Designing a nanobody against ClpS

The target was a ClpS core domain-containing adaptor protein from Bacteroidota. Its site was a largely helical surface that mixed hydrophobic and acidic side chains.

Target sequence: MKPLEHLFESEEELLVEELVDQEEHDLVVFNDDVNTFDHVSKVLIKVCKHSQEQAEQCTMIIHYKGKCSVKKGSVSKLKPMCESILDAGIQASIL

Starting nanobody: QVQLQESGGGLVQPGGSLRLSCAASGTIVNKFAMGWYRQAPGKERELVASILSSGATFYAESVEGRFTISRDNVKNTLYLQMNSLKPEDTAMYYCRDFRSESWGQGTQVTVSS

Structure prediction before any mutation:
């Protein structure tokens, strides 16, 4: 017989994780003085599937406003994108 | 390769206007993001105006409302209309295709009473 403590222990943690993952989150890219416009724009096209126009606009917003939300979605969707952007040397977070 | 030639600079009084031109070859001025930078003596280059492939424009706060970036596809030329010029606008001005890593000679703008 399986211990009942296994069921009760995980239930509140599972509910919190499901609620957080179900909320729409923002993948945000931040400005720095290291990355070129061309590099940032190309990464947004490749990783976030931006059109050229979207990537150019987001890249300018990052430059002038310090940050831009480049994709919205669940944490599970955004996490691999965020990791790819960080691997390209660009500062990013899921908020 | 992309080649850009700036022109139209000169000496102007405060409150005056100038239009800078950037003749382009090896690129098409309406296909890619382009912009104007300036560099005053002893300062770093700063981006003052941009035009994206969509036609959307962005301006540095210090020039917003006074400068207008535009392009002419027939002449393949980028422009910067500079109105209400101030002494602080004195600088060497450069146009750029944002894919390019090189800088041209620029055109000097001097605003002096």

All structures and binding effects here were predicted by computation, and none is an experimental finding. Numbering runs sequentially along each chain and follows no antibody scheme.

At the start, the binder's CDR2 laid Leu52 against target Glu56, Gln57 and Met60, and Phe58 against target Met60, Ile61 and Tyr64. From CDR3, binder Phe98 met target Phe37 and Met60. Each mutant of the binder was compared with the parent sequence, meaning the best design so far.

With L52F and S54T in CDR2, the modelled interface was less stable. Binder Leu52 had rested on the helix carrying target Met60, and binder Ser54 on target Glu53. The mutant could not be placed reliably, so crowding by either larger side chain was only a possibility.

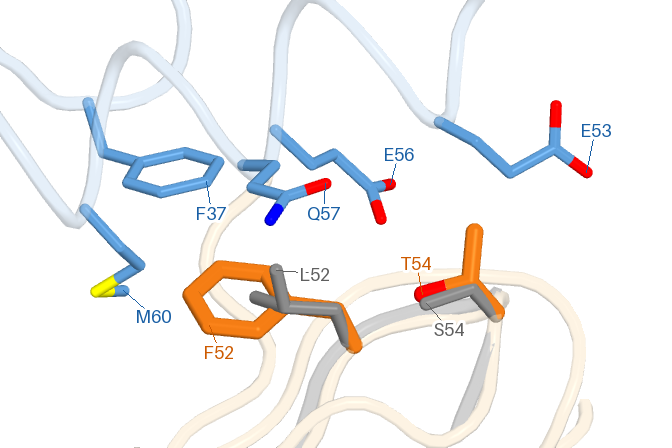
L52F and S54T are overlaid on the parent pose near target Glu53 and Met60, with old side chains gray, new ones orange and target residues blue. Dashes in these pictures mark polar contacts in a single prediction; the discussion ignores those that don't recur across predictions.

For F98M, the predicted outcome was essentially unchanged affinity. Methionine touched target Phe37 and Met60 as phenylalanine had, suggesting that a flexible hydrophobic chain could stand in for the ring. The parent kept Phe98.

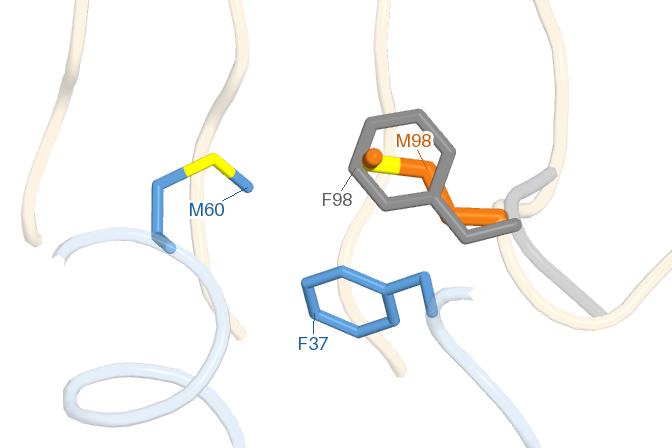
F98M is shown with target Phe37 and Met60.

Once S53E was made, the predicted interaction was undermined. Binder Ser53 had formed backbone and side-chain hydrogen bonds with target Glu56. No dependable pose emerged, but replacing a hydroxyl with a carboxylate plausibly set two negative charges against each other.

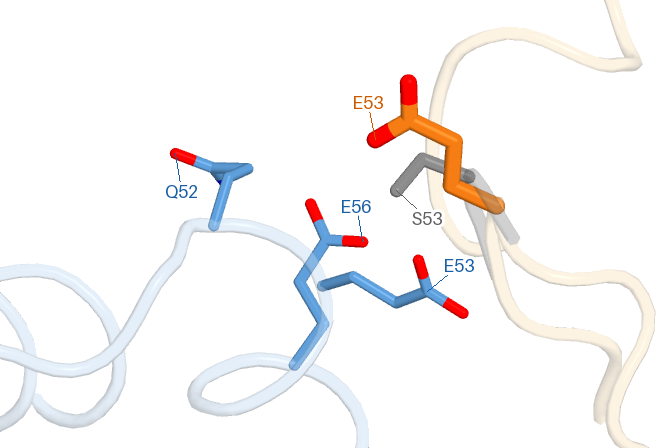
S53E is shown with target Gln52, Glu53 and Glu56.

Introducing L52R and Y59H lowered predicted binding. The first change put a long, charged chain in a packing position, while the second replaced a CDR2 tyrosine that only grazed target Tyr64. The mutant's placement was uncertain, and the two effects could not be separated.

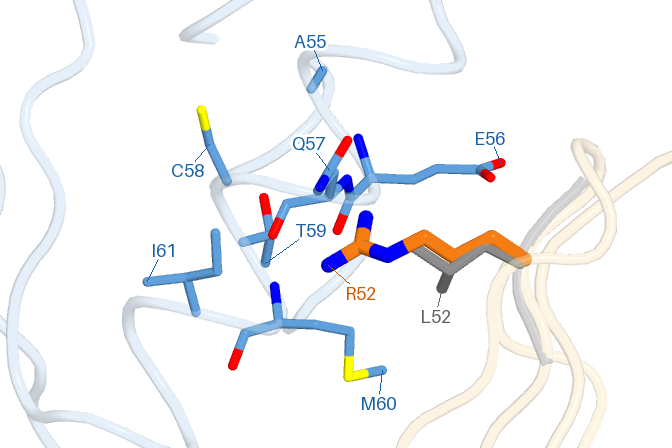
L52R is overlaid on the parent pose near target Glu56, Gln57 and Met60.

The mutant with A56S and R96H was predicted to bind far more strongly, and it became the parent sequence. Neither position, in CDR2 and CDR3 respectively, held a steady target contact before or after. Elsewhere, binder Ser50 gained a hydrogen bond to target Tyr64, and binder Arg99 gained a salt bridge to target Asp38 while approaching the like charge of target Lys42. One or both changes may have acted indirectly, by shifting the loops.

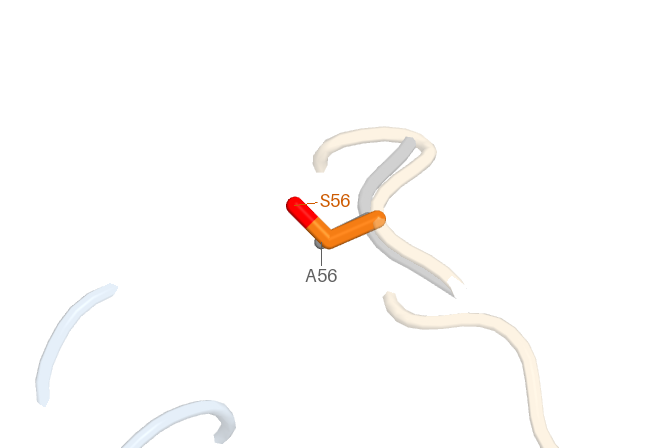
A56S is shown, with no target residue near enough to draw.

With S56T and H96R, the binder was computed to be much looser. These positions again stayed off the target, yet binder Ser50 lost its bond to target Tyr64, and binder Leu47 and Glu101 left target His63 and Thr36, respectively. This was consistent with a benefit from binder His96, although the threonine could also have been responsible.

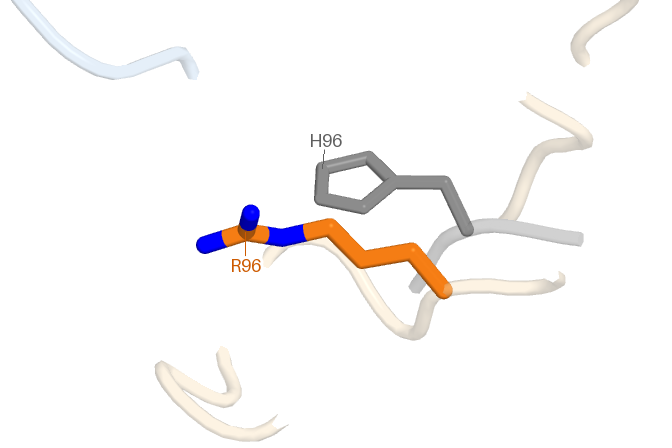
H96R is shown, with no target residue within drawing range.

After K31L and S50E, the modelled interface was far less stable, with no trustworthy pose. Binder Lys31 in CDR1 had made a backbone hydrogen bond to target Gln52. Binder Ser50 had lain against target Met60 and bonded to target Tyr64, a setting probably ill suited to a larger, charged residue.

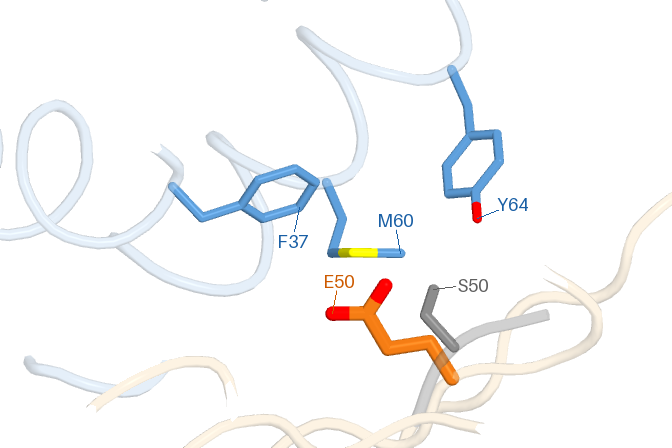
S50E is shown with target Phe37, Met60 and Tyr64.

For F32W and E101L, the prediction was a large loss of affinity. Binder Phe32 in CDR1 had touched target Gln52, and binder Glu101 in CDR3 had touched target Thr36. Either the bulkier ring or the loss of a polar partner for threonine might have mattered, but the new contacts were unresolved.

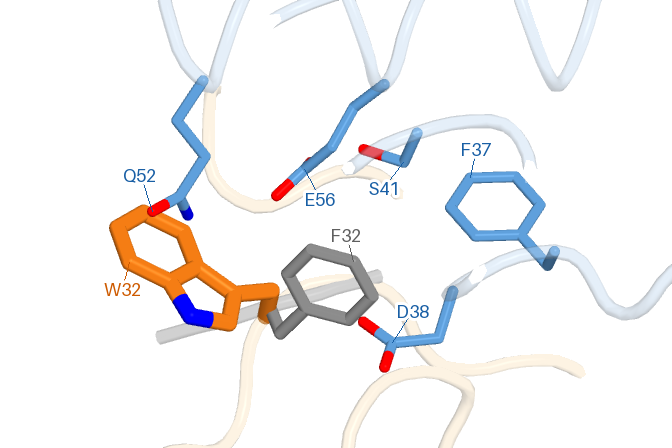
F32W is overlaid on the parent pose near target Phe37, Asp38 and Gln52.

Once F98R and R99K were made, the computed interaction was severely weakened and the pose became uncertain. Arginine at binder position 98 would have brought charge to hydrophobic target Phe37 and Met60. Lysine at 99 kept the positive charge, though perhaps not the geometry of the salt bridge to target Asp38.

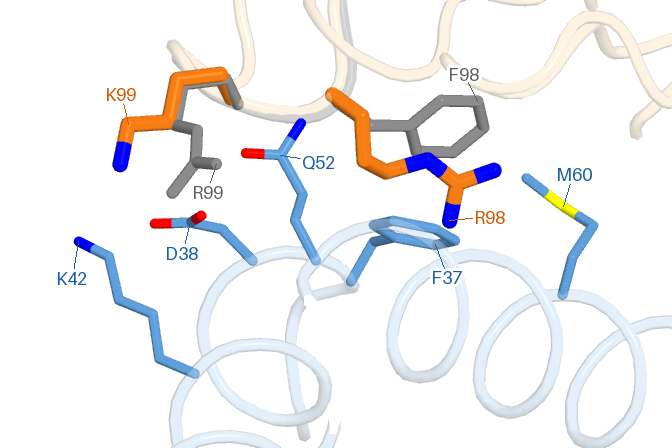
F98R and R99K are overlaid on the parent pose near target Phe37, Asp38 and Met60.

Introducing K31R and Y59W reduced predicted binding. Binder position 31 lost its backbone bond to target Gln52, and binder Phe32 also came away from that residue. Tryptophan reached target Tyr64 no better than tyrosine had, so it apparently did little to offset the loosening of CDR1.

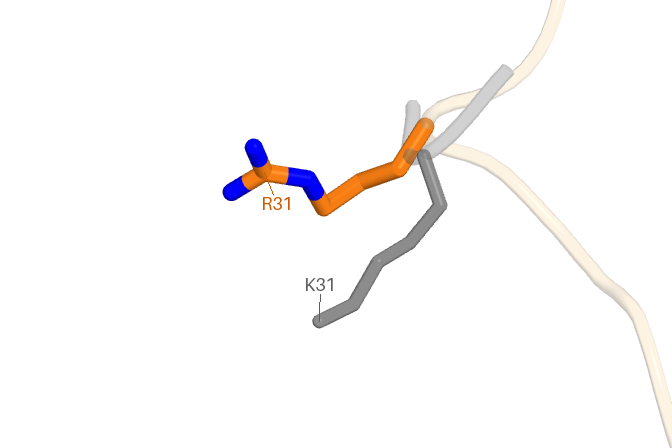
K31R is shown, with no target residue close enough to appear.

The mutant with K31R and L52M was expected to bind far less strongly. Binder Arg31 only brushed target Gln52. Binder Met52 kept target Glu56 and Gln57 but lost target Met60, and binder Ser54 left target Glu53. Leucine's branched shape may have fitted this helix better, though the pairing left that open.

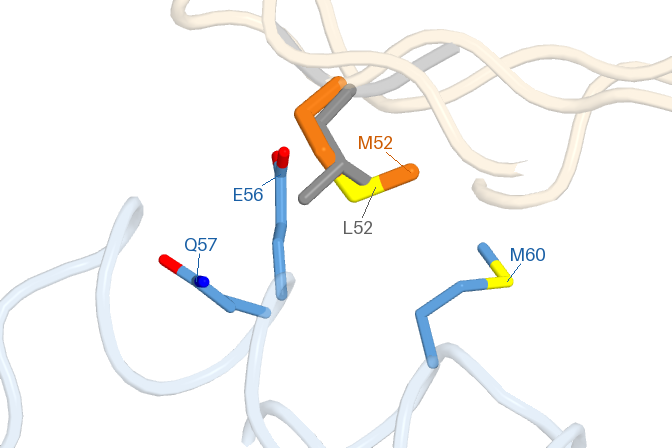
L52M is shown with target Glu56, Gln57 and Met60.

With K31E and R99Y, the binder was predicted to be looser. Binder Glu31 preserved the backbone bond to target Gln52, whereas binder Tyr99 scarcely reached target Asp38 and Lys42. The lost salt bridge was a plausible cost, as was extra negative charge near an acidic surface.

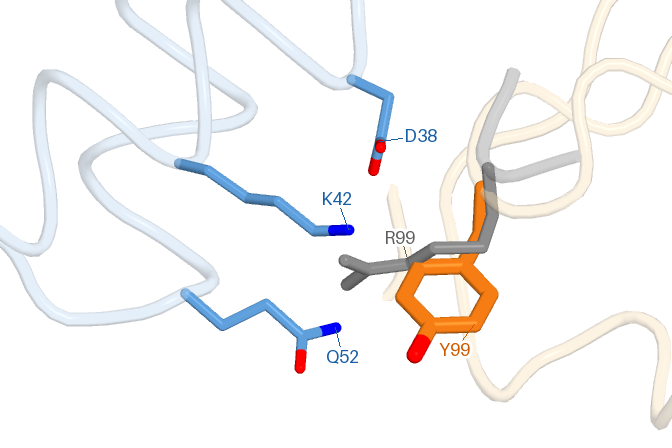
R99Y is shown with target Asp38, Lys42 and Gln52.

After F58R and R99D, the computed interface was much less stable, and no reliable arrangement was found. The first change removed the ring covering target Met60, Ile61 and Tyr64. The second probably turned attraction to target Asp38 into repulsion.

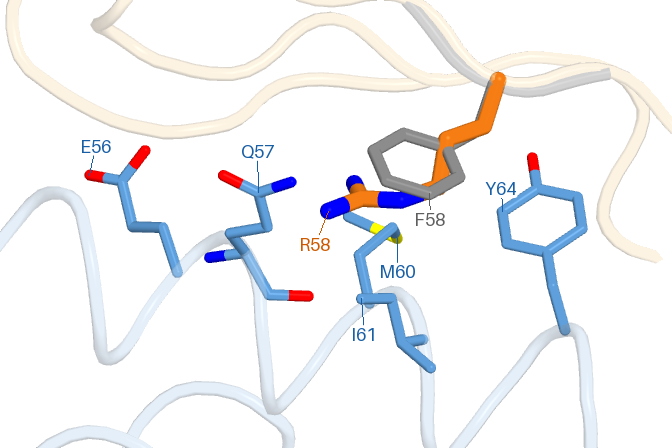
F58R is overlaid on the parent pose near target Met60, Ile61 and Tyr64.

For A33K and L52F, the predicted outcome was a steep fall in affinity. Binder Ala33 in CDR1 had sat against target Phe37, where a long, charged lysine seemed a poor match. Phenylalanine again replaced the well-packed binder Leu52, but without a credible pose any clash remained conjecture.

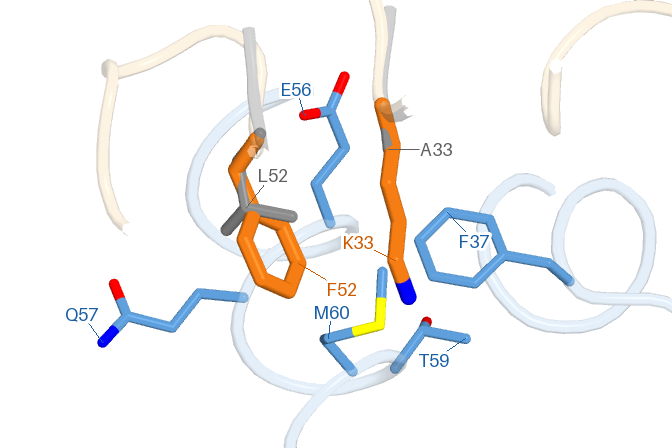
L52F and A33K are overlaid on the parent pose near target Phe37, Glu56 and Met60.

Once F58L was made alone, the modelled interaction was weakened. Leucine kept target Met60 and Tyr64 but missed target Ile61, and binder Leu47 lost target His63. New backbone hydrogen bonds from binder Ala49 and Ser50 to target Tyr64 apparently did not repay the lost packing.

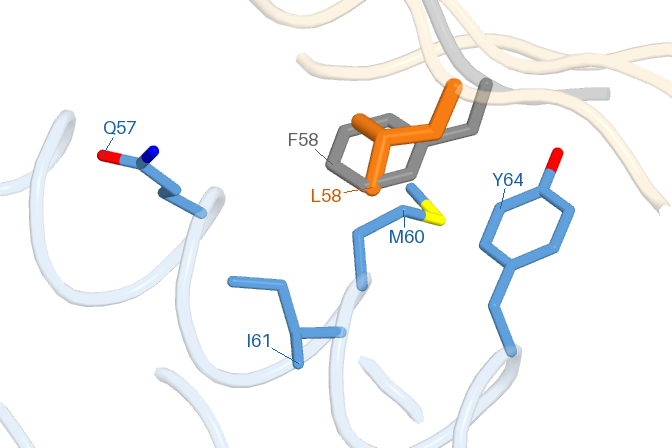
F58L is shown with target Met60, Ile61 and Tyr64.

Introducing Y59R raised predicted binding, and this mutant became the parent sequence. Arginine, like tyrosine, only skimmed target Tyr64, so the contacts did not explain the gain. Longer-range attraction to the acidic target was one possibility.

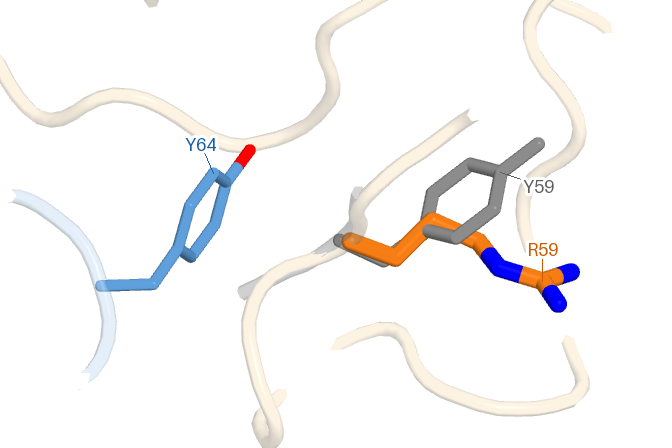
Y59R is shown with target Tyr64.

The mutant with L52R and E101Q was predicted to bind much less strongly and had no well-defined pose. Arginine again replaced the leucine lying on target Glu56, Gln57 and Met60. Binder Glu101 had by now formed a hydrogen bond to target Thr36, which a neutral amide might have accepted less well.

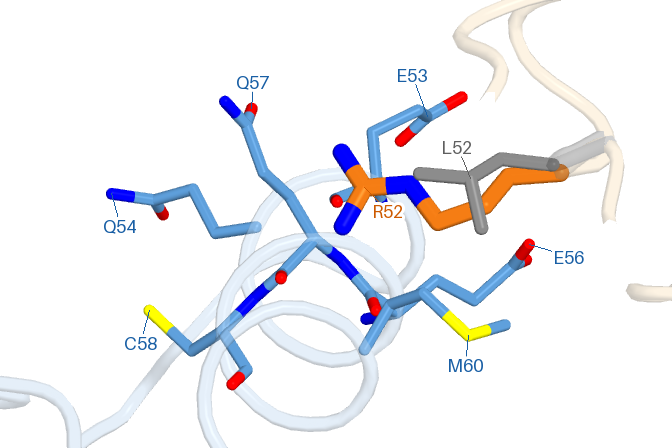
L52R is overlaid on the parent pose near target Glu56, Gln57 and Met60.

With S53T and F58L, computed binding was on par with the parent, which was retained. Threonine kept a hydroxyl and the bonds to target Glu56, while leucine gave up target Ile61. Binder Ser50 and Ala60 gained packing on target Tyr64, and binder Ser54 bonded to target Glu53, perhaps balancing lost CDR1 contacts with target Gln52 and Glu56.

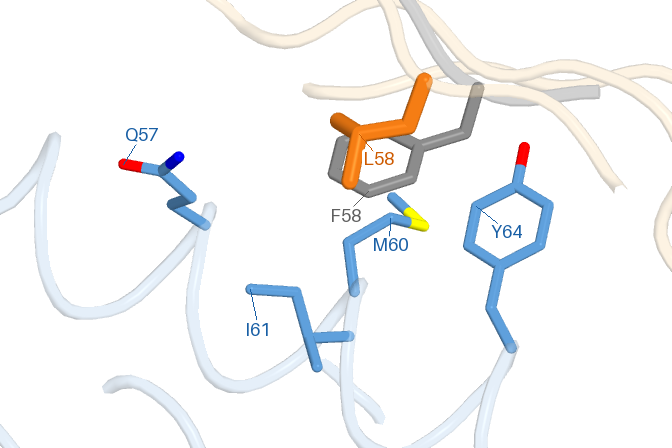
F58L is shown with target Gln57, Met60, Ile61 and Tyr64.

After A33P and F58L, the modelled interface was more stable, and both changes were kept. Binder Pro33 packed against target Phe37 and Glu56, giving up alanine's backbone bond to the latter. Binder Leu58 lost target Ile61 but made a backbone bond to target Tyr64. Binder Ser50 also packed on that tyrosine, and binder Ser54 and Ser56 bonded to target Glu53. Binder Lys31 and Phe32 lost contacts with target Gln52 and Glu56, and binder Arg99 lost its salt bridge. Since F58L had not helped before, proline may have contributed by stiffening CDR1, but it was never tested alone.

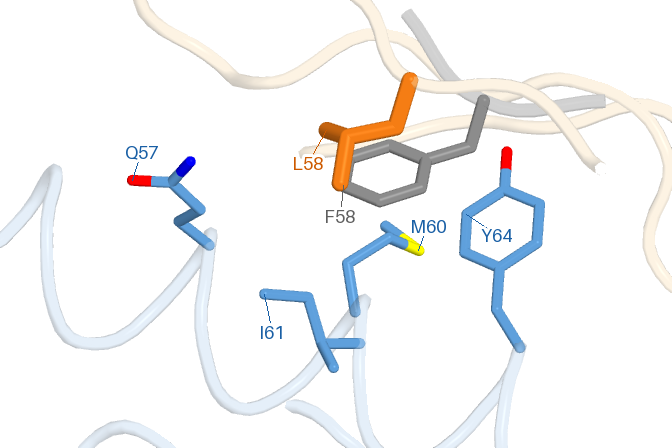
F58L is shown beside target Met60, Ile61 and Tyr64.

This mutant was the best design overall, carrying A33P, A56S, F58L, Y59R and R96H. It was predicted to bind far better than the starting nanobody, through a confidently modelled interface.

Final sequence: QVQLQESGGGLVQPGGSLRLSCAASGTIVNKFPMGWYRQAPGKERELVASILSSGSTLRAESVEGRFTISRDNVKNTLYLQMNSLKPEDTAMYYCHDFRSESWGQGTQVTVSS

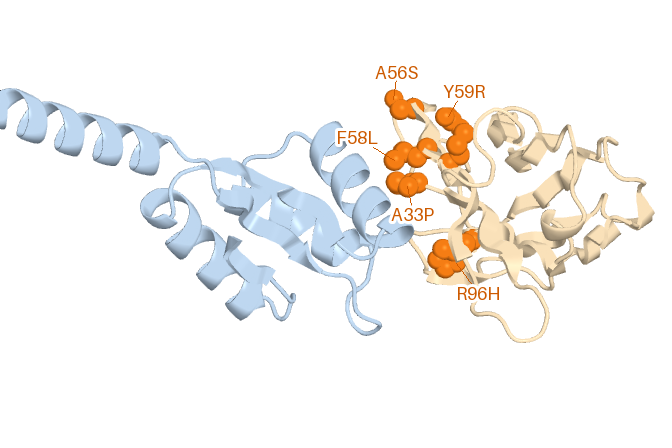
The final complex is shown with the target pale blue, the binder pale orange and side chains that differ from the start as orange spheres.

The predictions favored hydrophobic cover over target Phe37, Met60, His63 and Tyr64, supplied by binder Phe32, Pro33, Leu52, Leu58, Phe98 and framework Leu47. In the binder, methionine also served at 98, while leucine at 58 came out ahead only alongside Pro33. Small hydroxyl residues suited binder positions 50, 53, 54 and 56, which bonded to target Tyr64, Glu56 and Glu53, and binder Glu101 held the edge at target Thr36. Binder Arg59, and His96 together with Ser56, were favored despite little direct contact when introduced.

The predictions disfavored every mutant that replaced binder Leu52, Lys31 or Arg99, or put charge at binder positions 33, 50, 53, 58 or 98. Of these changes only S53E was tested alone, so the clearest warning was against an acidic side chain facing target Glu56.